# Mutating a minibinder against a DUF4124 domain-containing protein

Let us begin with a phenylalanine. It sits on a loop of our target, a DUF4124 domain-containing protein, and side chains from two helices of a 67-residue minibinder gather around its ring. Every structure we discuss, and every gain, loss or tie in binding, is a computational estimate rather than a measurement.

Here is the target: MLSSLLTSALALALLAGPAPGWDGVYSYTQDGGRTAGGSPILVTWRLTLKGEACEFHGEGFQTLETFQCTAHATPQGLEVRFLRYPPPATGNRFGVEVYKPGAPLFTLSRLQGRVLTRWTGFVPDEGVARSPAPYLKKVK

And here is the starting binder: QPQPVDRSEFRRTALAVLDAYIKGDPRNEDAIAAAAEDIISRFLENGSDEEQVRSYLADVIAEVRRR

Computed backbone of the complex, before any changes:
């Protein structure tokens, strides 16, 4: 009896749904300074999570990108992976398929109540840290 | 008027094109040259600033050659 209950509990724990407690909207504004003409170089990246589904959108200076993605719970937090460009697009605005389905983009984790981002296959700016740091912040 | 180019978007786009042309051989100078022409064409057709595109491309090609 005890062995059967432990086996069932372990199986349920291993099958626990992805993305528990991560649903919401997260934002990071990349500040690239100014152009020679004085215009601000700002890009806002937004991650929208609902269950396993996600959308990652960048809009601002010379940037209008949207990725559909998947979100997967891990022991360390959450892994966000590329799914597709929103139809009918099959590549970015230059017609290039930068990511293939399943490609890792970044991970989220928590430390002392703060959300940390670790950029992996996607990097918003070459100057960002590649270690976990407080980039994406929950705004809703 | 020419559009400024985001360096990070350029780099990830250009690397994807270069990787498709060189197919694991970073010494294939003909493939690098063909990829470079393709990259320039895509960005200029999108209204990107040519001087900036060529400058960023040189950096990305140098990165590929260091592999």
């Amino acid at each position: 009896m005890l062995s059967s209950l432990l086996t069932s509990a372990l199986a349920l724990a291993l099958l626990a749904g992805p993305a528990p407690g991560w649903d919401g909207v997260y934002s990071y504004t990349q500040d690239g300074g100014r152009t020679a003409g004085g215009s601000p170089i700002l890009v806002t990246w937004r991650l929208t999570l609902k269950g396993e589904a996600c959308e990652f959108h960048g809009e601002g200076f010379q940037t209008l990108e949207t990725f559909q993605c998947t979100a997967h719970a891990t022991p360390q937090g959450l892994e966000v992976r590329f799914l597709r460009y929103p139809p009918p697009a099959t590549g970015n605005r230059f017609g290039v398929e930068v990511y293939k389905p399943g490609a890792p983009l970044f991970t989220l984790s928590r430390l002392q109540g703060r959300v940390l981002t670790r950029w992996t296959g996607f990097v918003p700016d070459e100057g960002v840290a590649r270690s976990p740091a407080p980039y994406l912040k929950k705004v809703k | 008027q020419p559009q400024p180019v985001d360096r990070s978007e350029f780099r990830r786009t250009a690397l994807a094109v270069l990787d498709a042309y060189i197919k694991g051989d970073p010494r294939n100078e003909d493939a690098i040259a063909a990829a470079a022409e393709d990259i320039i064409s895509r960005f200029l057709e999108n209204g990107s600033d040519e001087e900036q595109v060529r400058s960023y491309l040189a950096d990305v090609i140098a990165e590929v050659r260091r592999r």

That phenylalanine is the target's F94, which forms a hydrophobic patch with V96 and V98. The site also includes a loop carrying F61, Q62 and T63, a strand bearing E65, and a loop running from F122 to the acidic D125 and E126. All mutations are in the binder, and each mutant is built on the best design so far and compared with it.

## R42M

We start in helix 2, where the binder's R42 hydrogen-bonds to the backbone of target F94 and G95 and leans against V96. As a result of R42M, predicted affinity toward the target is lost. Methionine rests against target F94 and V96, but its side chain cannot donate hydrogen bonds, which probably explains the cost.

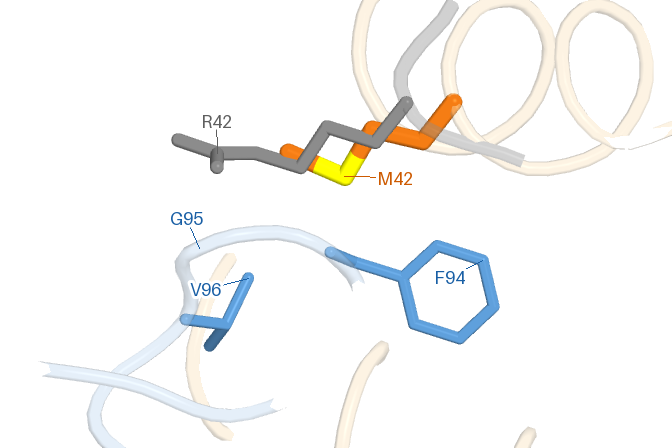
R42M beside target F94, G95 and V96, with the old side chain in gray, the new one in orange and target residues in blue. These views use one predicted model apiece and draw its polar contacts as dashes; the text goes by what most predictions agree on, which may be fewer bonds.

## Q3T

In the binder's opening loop, Q3 lies against target Q62 and hydrogen-bonds to it. The Q3T mutant is thought to be just as able to bind the target, so we keep the starting design. Threonine finds no lasting contact, suggesting that the glutamine's bond is worth little.

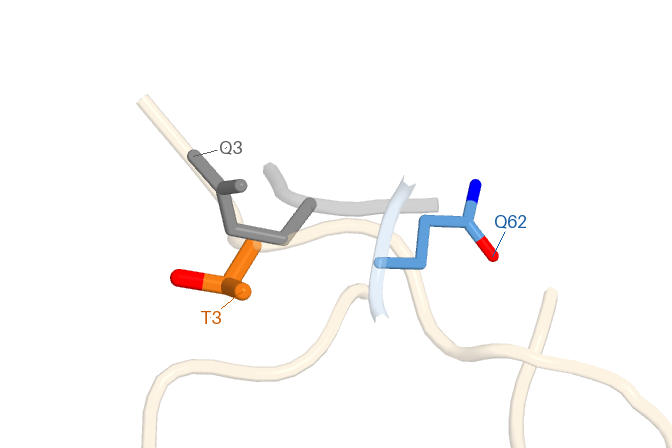
Q3T with target Q62.

## S8R+E9N

Now take a pair in helix 1. Binder S8 hydrogen-bonds to the backbone of target E126, while binder E9 forms a salt bridge with target R93, touches F94 and sits near the like-charged E65. When S8R+E9N is applied, contact with the target should weaken.

R8 lies against target D125, and N9 bonds to the backbone of target Q62. Elsewhere, binder P4 parts from target Q62, and binder R12 from target F122. Those losses may matter, but we cannot assign them to either mutation.

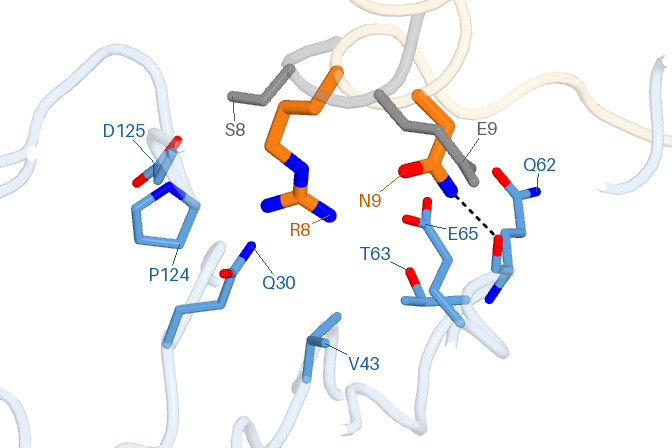
S8R+E9N among target residues including Q62, E65, P124 and D125.

## R42L

Here leucine replaces binder R42, the arginine that bonds to the backbone of target F94 and G95. Following R42L, the target is predicted to be bound less well than by the best design so far. Leucine only grazes target F94 and V96, apparently giving up the hydrogen bonds for little in return.

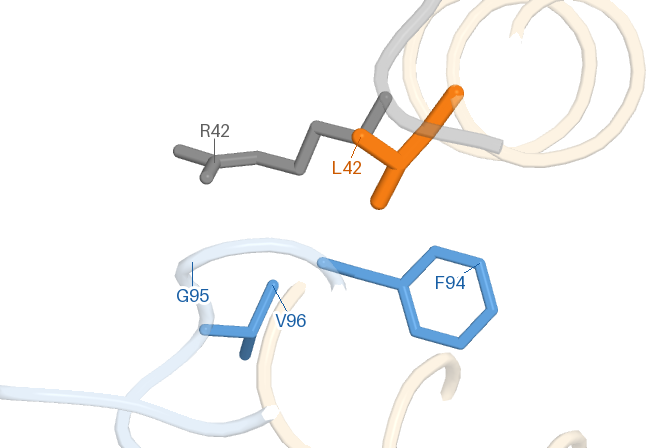
R42L next to target F94, G95 and V96.

## R42W

What about tryptophan in place of that same arginine, with its backbone bonds and its contact with target V96? As a result of R42W, a great deal of predicted affinity is lost. This mutant cannot be placed on the target with any confidence, so we have no contacts to explain the drop.

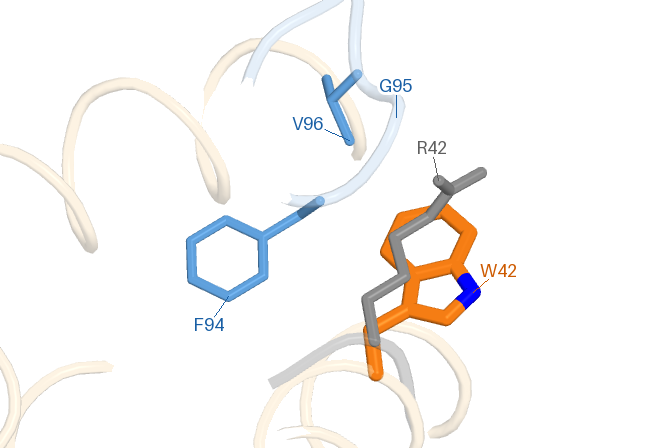
R42W with target F94, G95 and V96.

## R7D

Binder R7, in helix 1, has no stable partner on the target, and aspartate reverses its charge. The R7D mutation is thought to leave the binder about as able to bind, and it is not carried forward. D7 ends up near the like-charged target D125, but any repulsion seems to count for little.

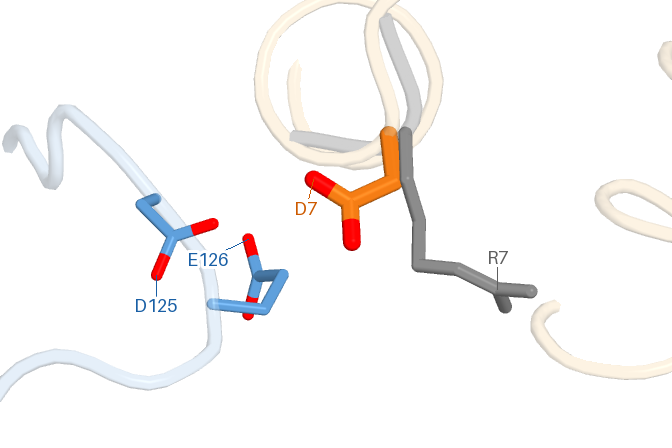
R7D with target D125 and E126.

## P4S

Back in the opening loop, binder P4 nestles against target F61 and Q62. When P4S is applied, the hold on the target should persist essentially unchanged, so proline stays. Serine hydrogen-bonds to target Q62, perhaps making up for the packing that leaves with the ring.

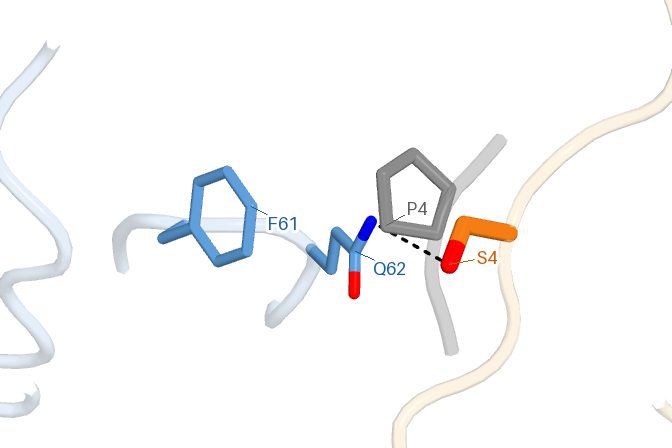
P4S beside target F61 and Q62.

## D6Q+R42W

This mutant changes binder D6, a loop residue that just brushes target Q30, T63 and P124, together with binder R42, the backbone partner of target F94 and G95. Following D6Q+R42W, we expect the target to be bound far worse than by the best design so far.

Q6 makes a backbone-to-backbone hydrogen bond with target Q62 and also bonds to T63. Binder V5 reaches target F94, and binder S8 bonds to the backbone of target P124. W42, however, keeps only the contact with target V96. Since R42W alone also fares far worse, tryptophan is the likely cause.

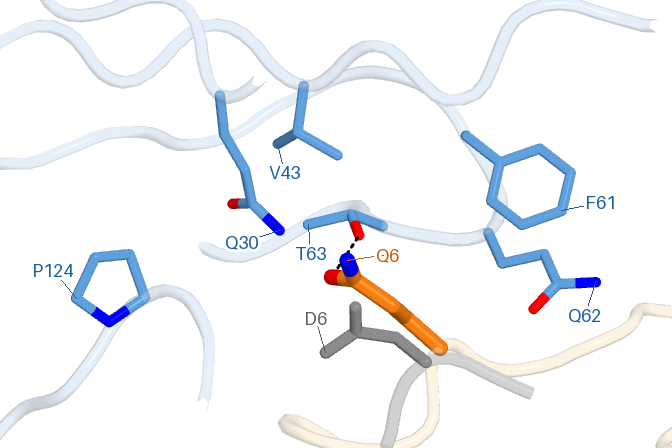
The D6Q mutation among target residues including F61, Q62 and T63.

## N46M

Further along helix 2, binder N46 sits against target F94. As a result of N46M, predicted affinity is neither gained nor lost, and the starting design remains our reference. Methionine meets the same ring, so a more hydrophobic side chain here seems to add little by itself.

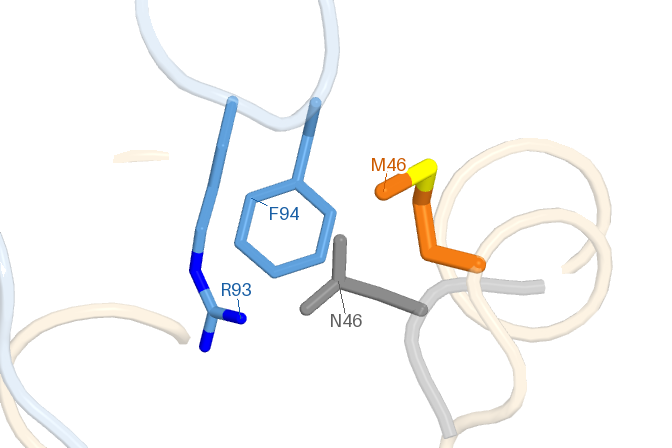
N46M with target R93 and F94.

## R11E

Binder R11, in helix 1, makes only glancing contact with target E126. The R11E mutation is thought to leave the binder less able to bind the target. E11 has no settled contact. A plausible reason is electrostatic: charges act at a distance, and we have swapped positive for negative near an acidic loop.

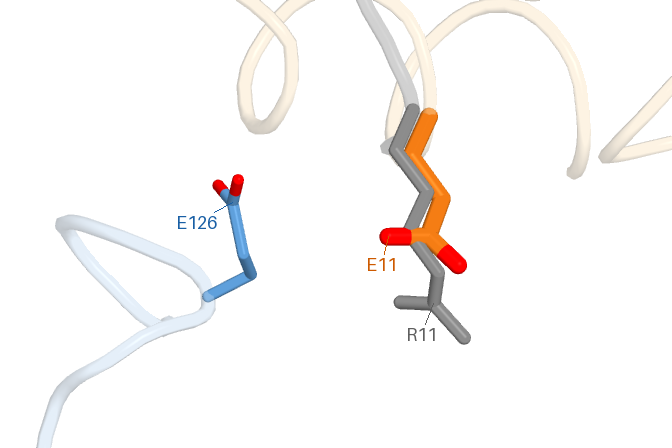
R11E with target E126.

## E9T

Recall that binder E9 pairs with target R93 and touches F94, but lies close to the negative E65. When E9T is applied, binding should stay much the same, so we do not adopt it. Threonine only skims target E65 and F94. Relief from repulsion may roughly offset the lost salt bridge and packing.

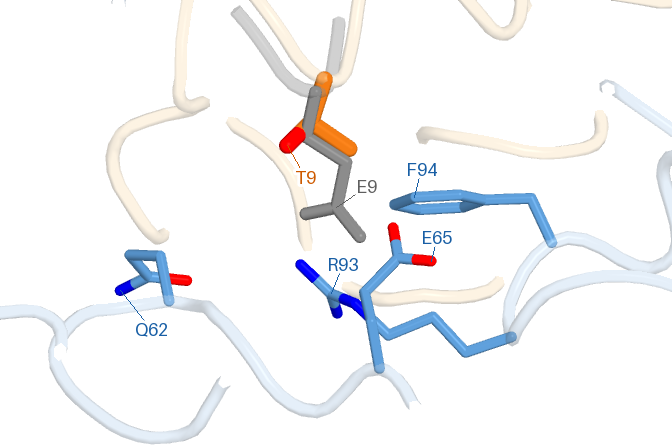
E9T amid target Q62, E65, R93 and F94.

## S8N

Next, asparagine replaces binder S8, which bonds to the backbone of target E126. Following S8N, the target is predicted to be bound better than by the starting design, and this mutant becomes the best design so far.

N8 itself only brushes target Q30, P124, D125 and E126. But consider its neighbours: binder D6 now meets target Q62, binder R11 rests on target E126, and binder R12 adds a hydrogen bond to the backbone of target P124. The benefit may be indirect, through a better seating of helix 1.

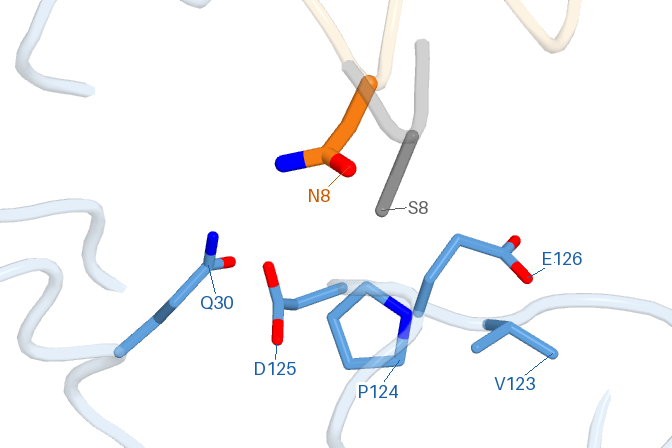
S8N near target Q30 and the stretch from V123 to E126.

## R12L

In this design, binder R12 forms a salt bridge with target E65, lies against F122 and bonds to the backbone of V123 and P124. As a result of R12L, computed affinity falls.

Leucine scarcely reaches target V98 and Y99. Binder N8 picks up a bond to the backbone of target V123, while binder D6 loses target Q62. This spot probably calls for arginine's charge and hydrogen-bond donors, and leucine's side chain offers neither.

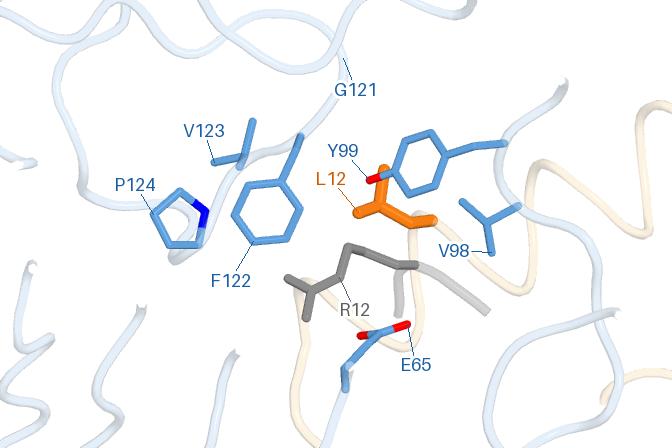
R12L among target residues including E65, V98, Y99, F122, V123 and P124.

## D6N+N46M

With S8N in place, binder D6 rests on target Q62, and binder N46 touches target F94 and bonds to the backbone of R93. The D6N+N46M mutant is thought to be better able to bind the target, and we carry both mutations forward.

N6 hydrogen-bonds to target T63 and the backbone of F61, fitting against F61 and Q62. M46 keeps the contact with target F94, and binder N8 now meets target P124 and bonds to D125. Unlike aspartate, asparagine has a side-chain hydrogen-bond donor, which may suit this loop. The earlier tie for N46M points toward D6N, but we never see D6N alone, so the credit belongs to the pair.

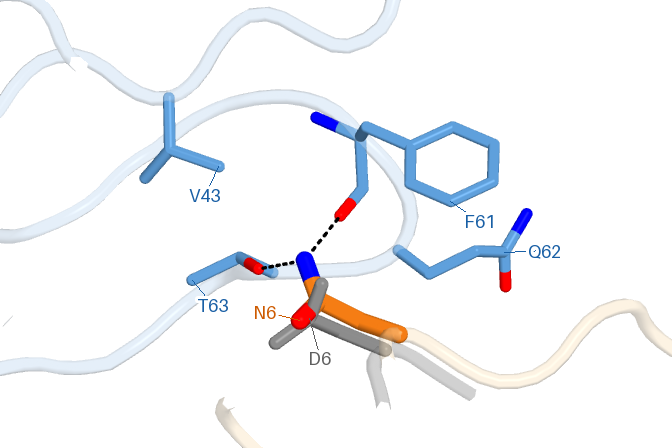
The D6N mutation with target V43, F61, Q62 and T63.

## E9G

Glycine removes the side chain of binder E9, which is still paired with target R93, against F94 and close to E65. When E9G is applied, the hold on the target should strengthen, and the mutation joins the best design so far.

G9 makes no persistent contact, so the contacts alone do not explain this. Escaping target E65 may help, yet threonine also removes the charge and only ties. Perhaps the extra room matters, or the mutations adopted in between.

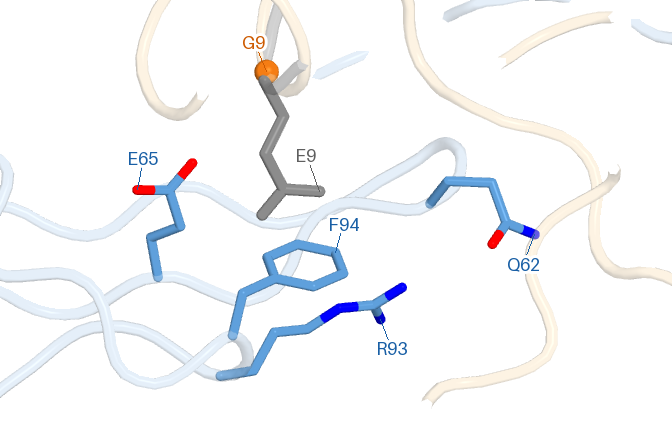
E9G with target Q62, E65, R93 and F94.

## N8Y+S48I

Binder N8 now lies against target P124 and D125 and bonds to the backbone of E126, while binder S48, in a loop, grazes target F94. Following N8Y+S48I, the target is expected to be bound far worse than by the best design so far.

Y8 retains only target D125, and I48 settles against target F94. Binder N6 gains contact with target Q62, but binder R12 loses its bond to the backbone of target P124. Tyrosine may be too bulky here, although we cannot separate its effect from the isoleucine's.

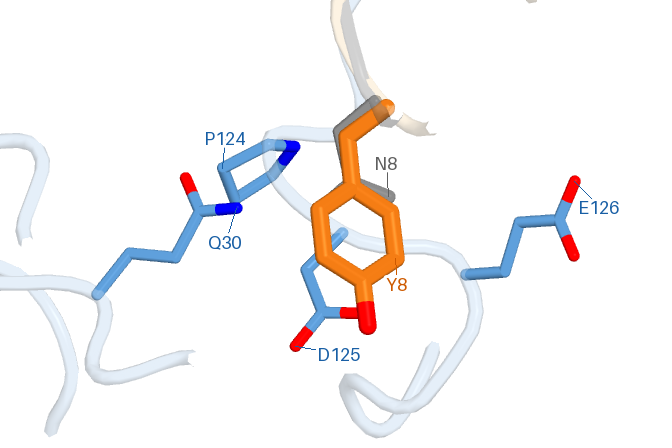
The N8Y mutation beside target Q30, P124, D125 and E126.

## P4D

Aspartate now replaces binder P4, which still rests on target F61 and Q62. As a result of P4D, predicted affinity is neither gained nor lost, and we keep proline. D4 holds on to target F61. As with serine, the position appears tolerant.

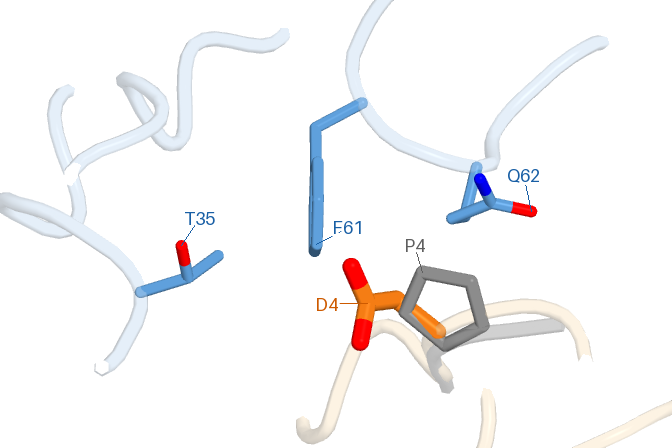
P4D with target T35, F61 and Q62.

## D6N+S8N+E9G+N46M

Our best design overall carries D6N+S8N+E9G+N46M. It is predicted to bind far better than the starting design, and its interface is modelled with confidence.

Here is its sequence: QPQPVNRNGFRRTALAVLDAYIKGDPRNEDAIAAAAEDIISRFLEMGSDEEQVRSYLADVIAEVRRR

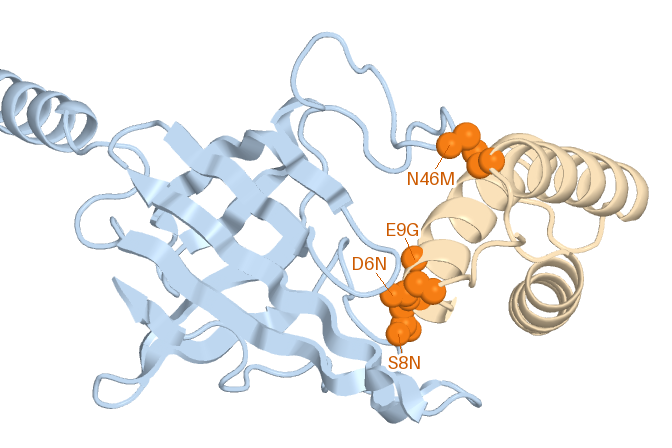
The whole final complex, with the target in pale blue, the binder in pale orange and the side chains that differ from the start as orange spheres.

So what does this target want? In the models, its hydrophobic patch stays covered: binder T13, F43 and M46 surround target F94, binder T13 and V17 meet target V96, and binder A16 meets target V98. Of these positions only 46 is varied, so the case for the others rests on structure alone.

The predictions favor arginine at binder positions 12 and 42, where it bonds to the backbone of target loops and, at 12, pairs with target E65. They also favor keeping binder R11 opposite target E126. Asparagine is preferred at binder position 8, glycine at 9 in this background, and asparagine at 6 together with methionine at 46. Binder positions 3, 4 and 7 tolerate the substitutions tried.

The predictions argue against hydrophobic replacements for binder R12 or R42, especially tryptophan at 42, and against glutamate at 11. Large side chains at binder position 8 also look unfavorable, though that evidence comes only from double mutants.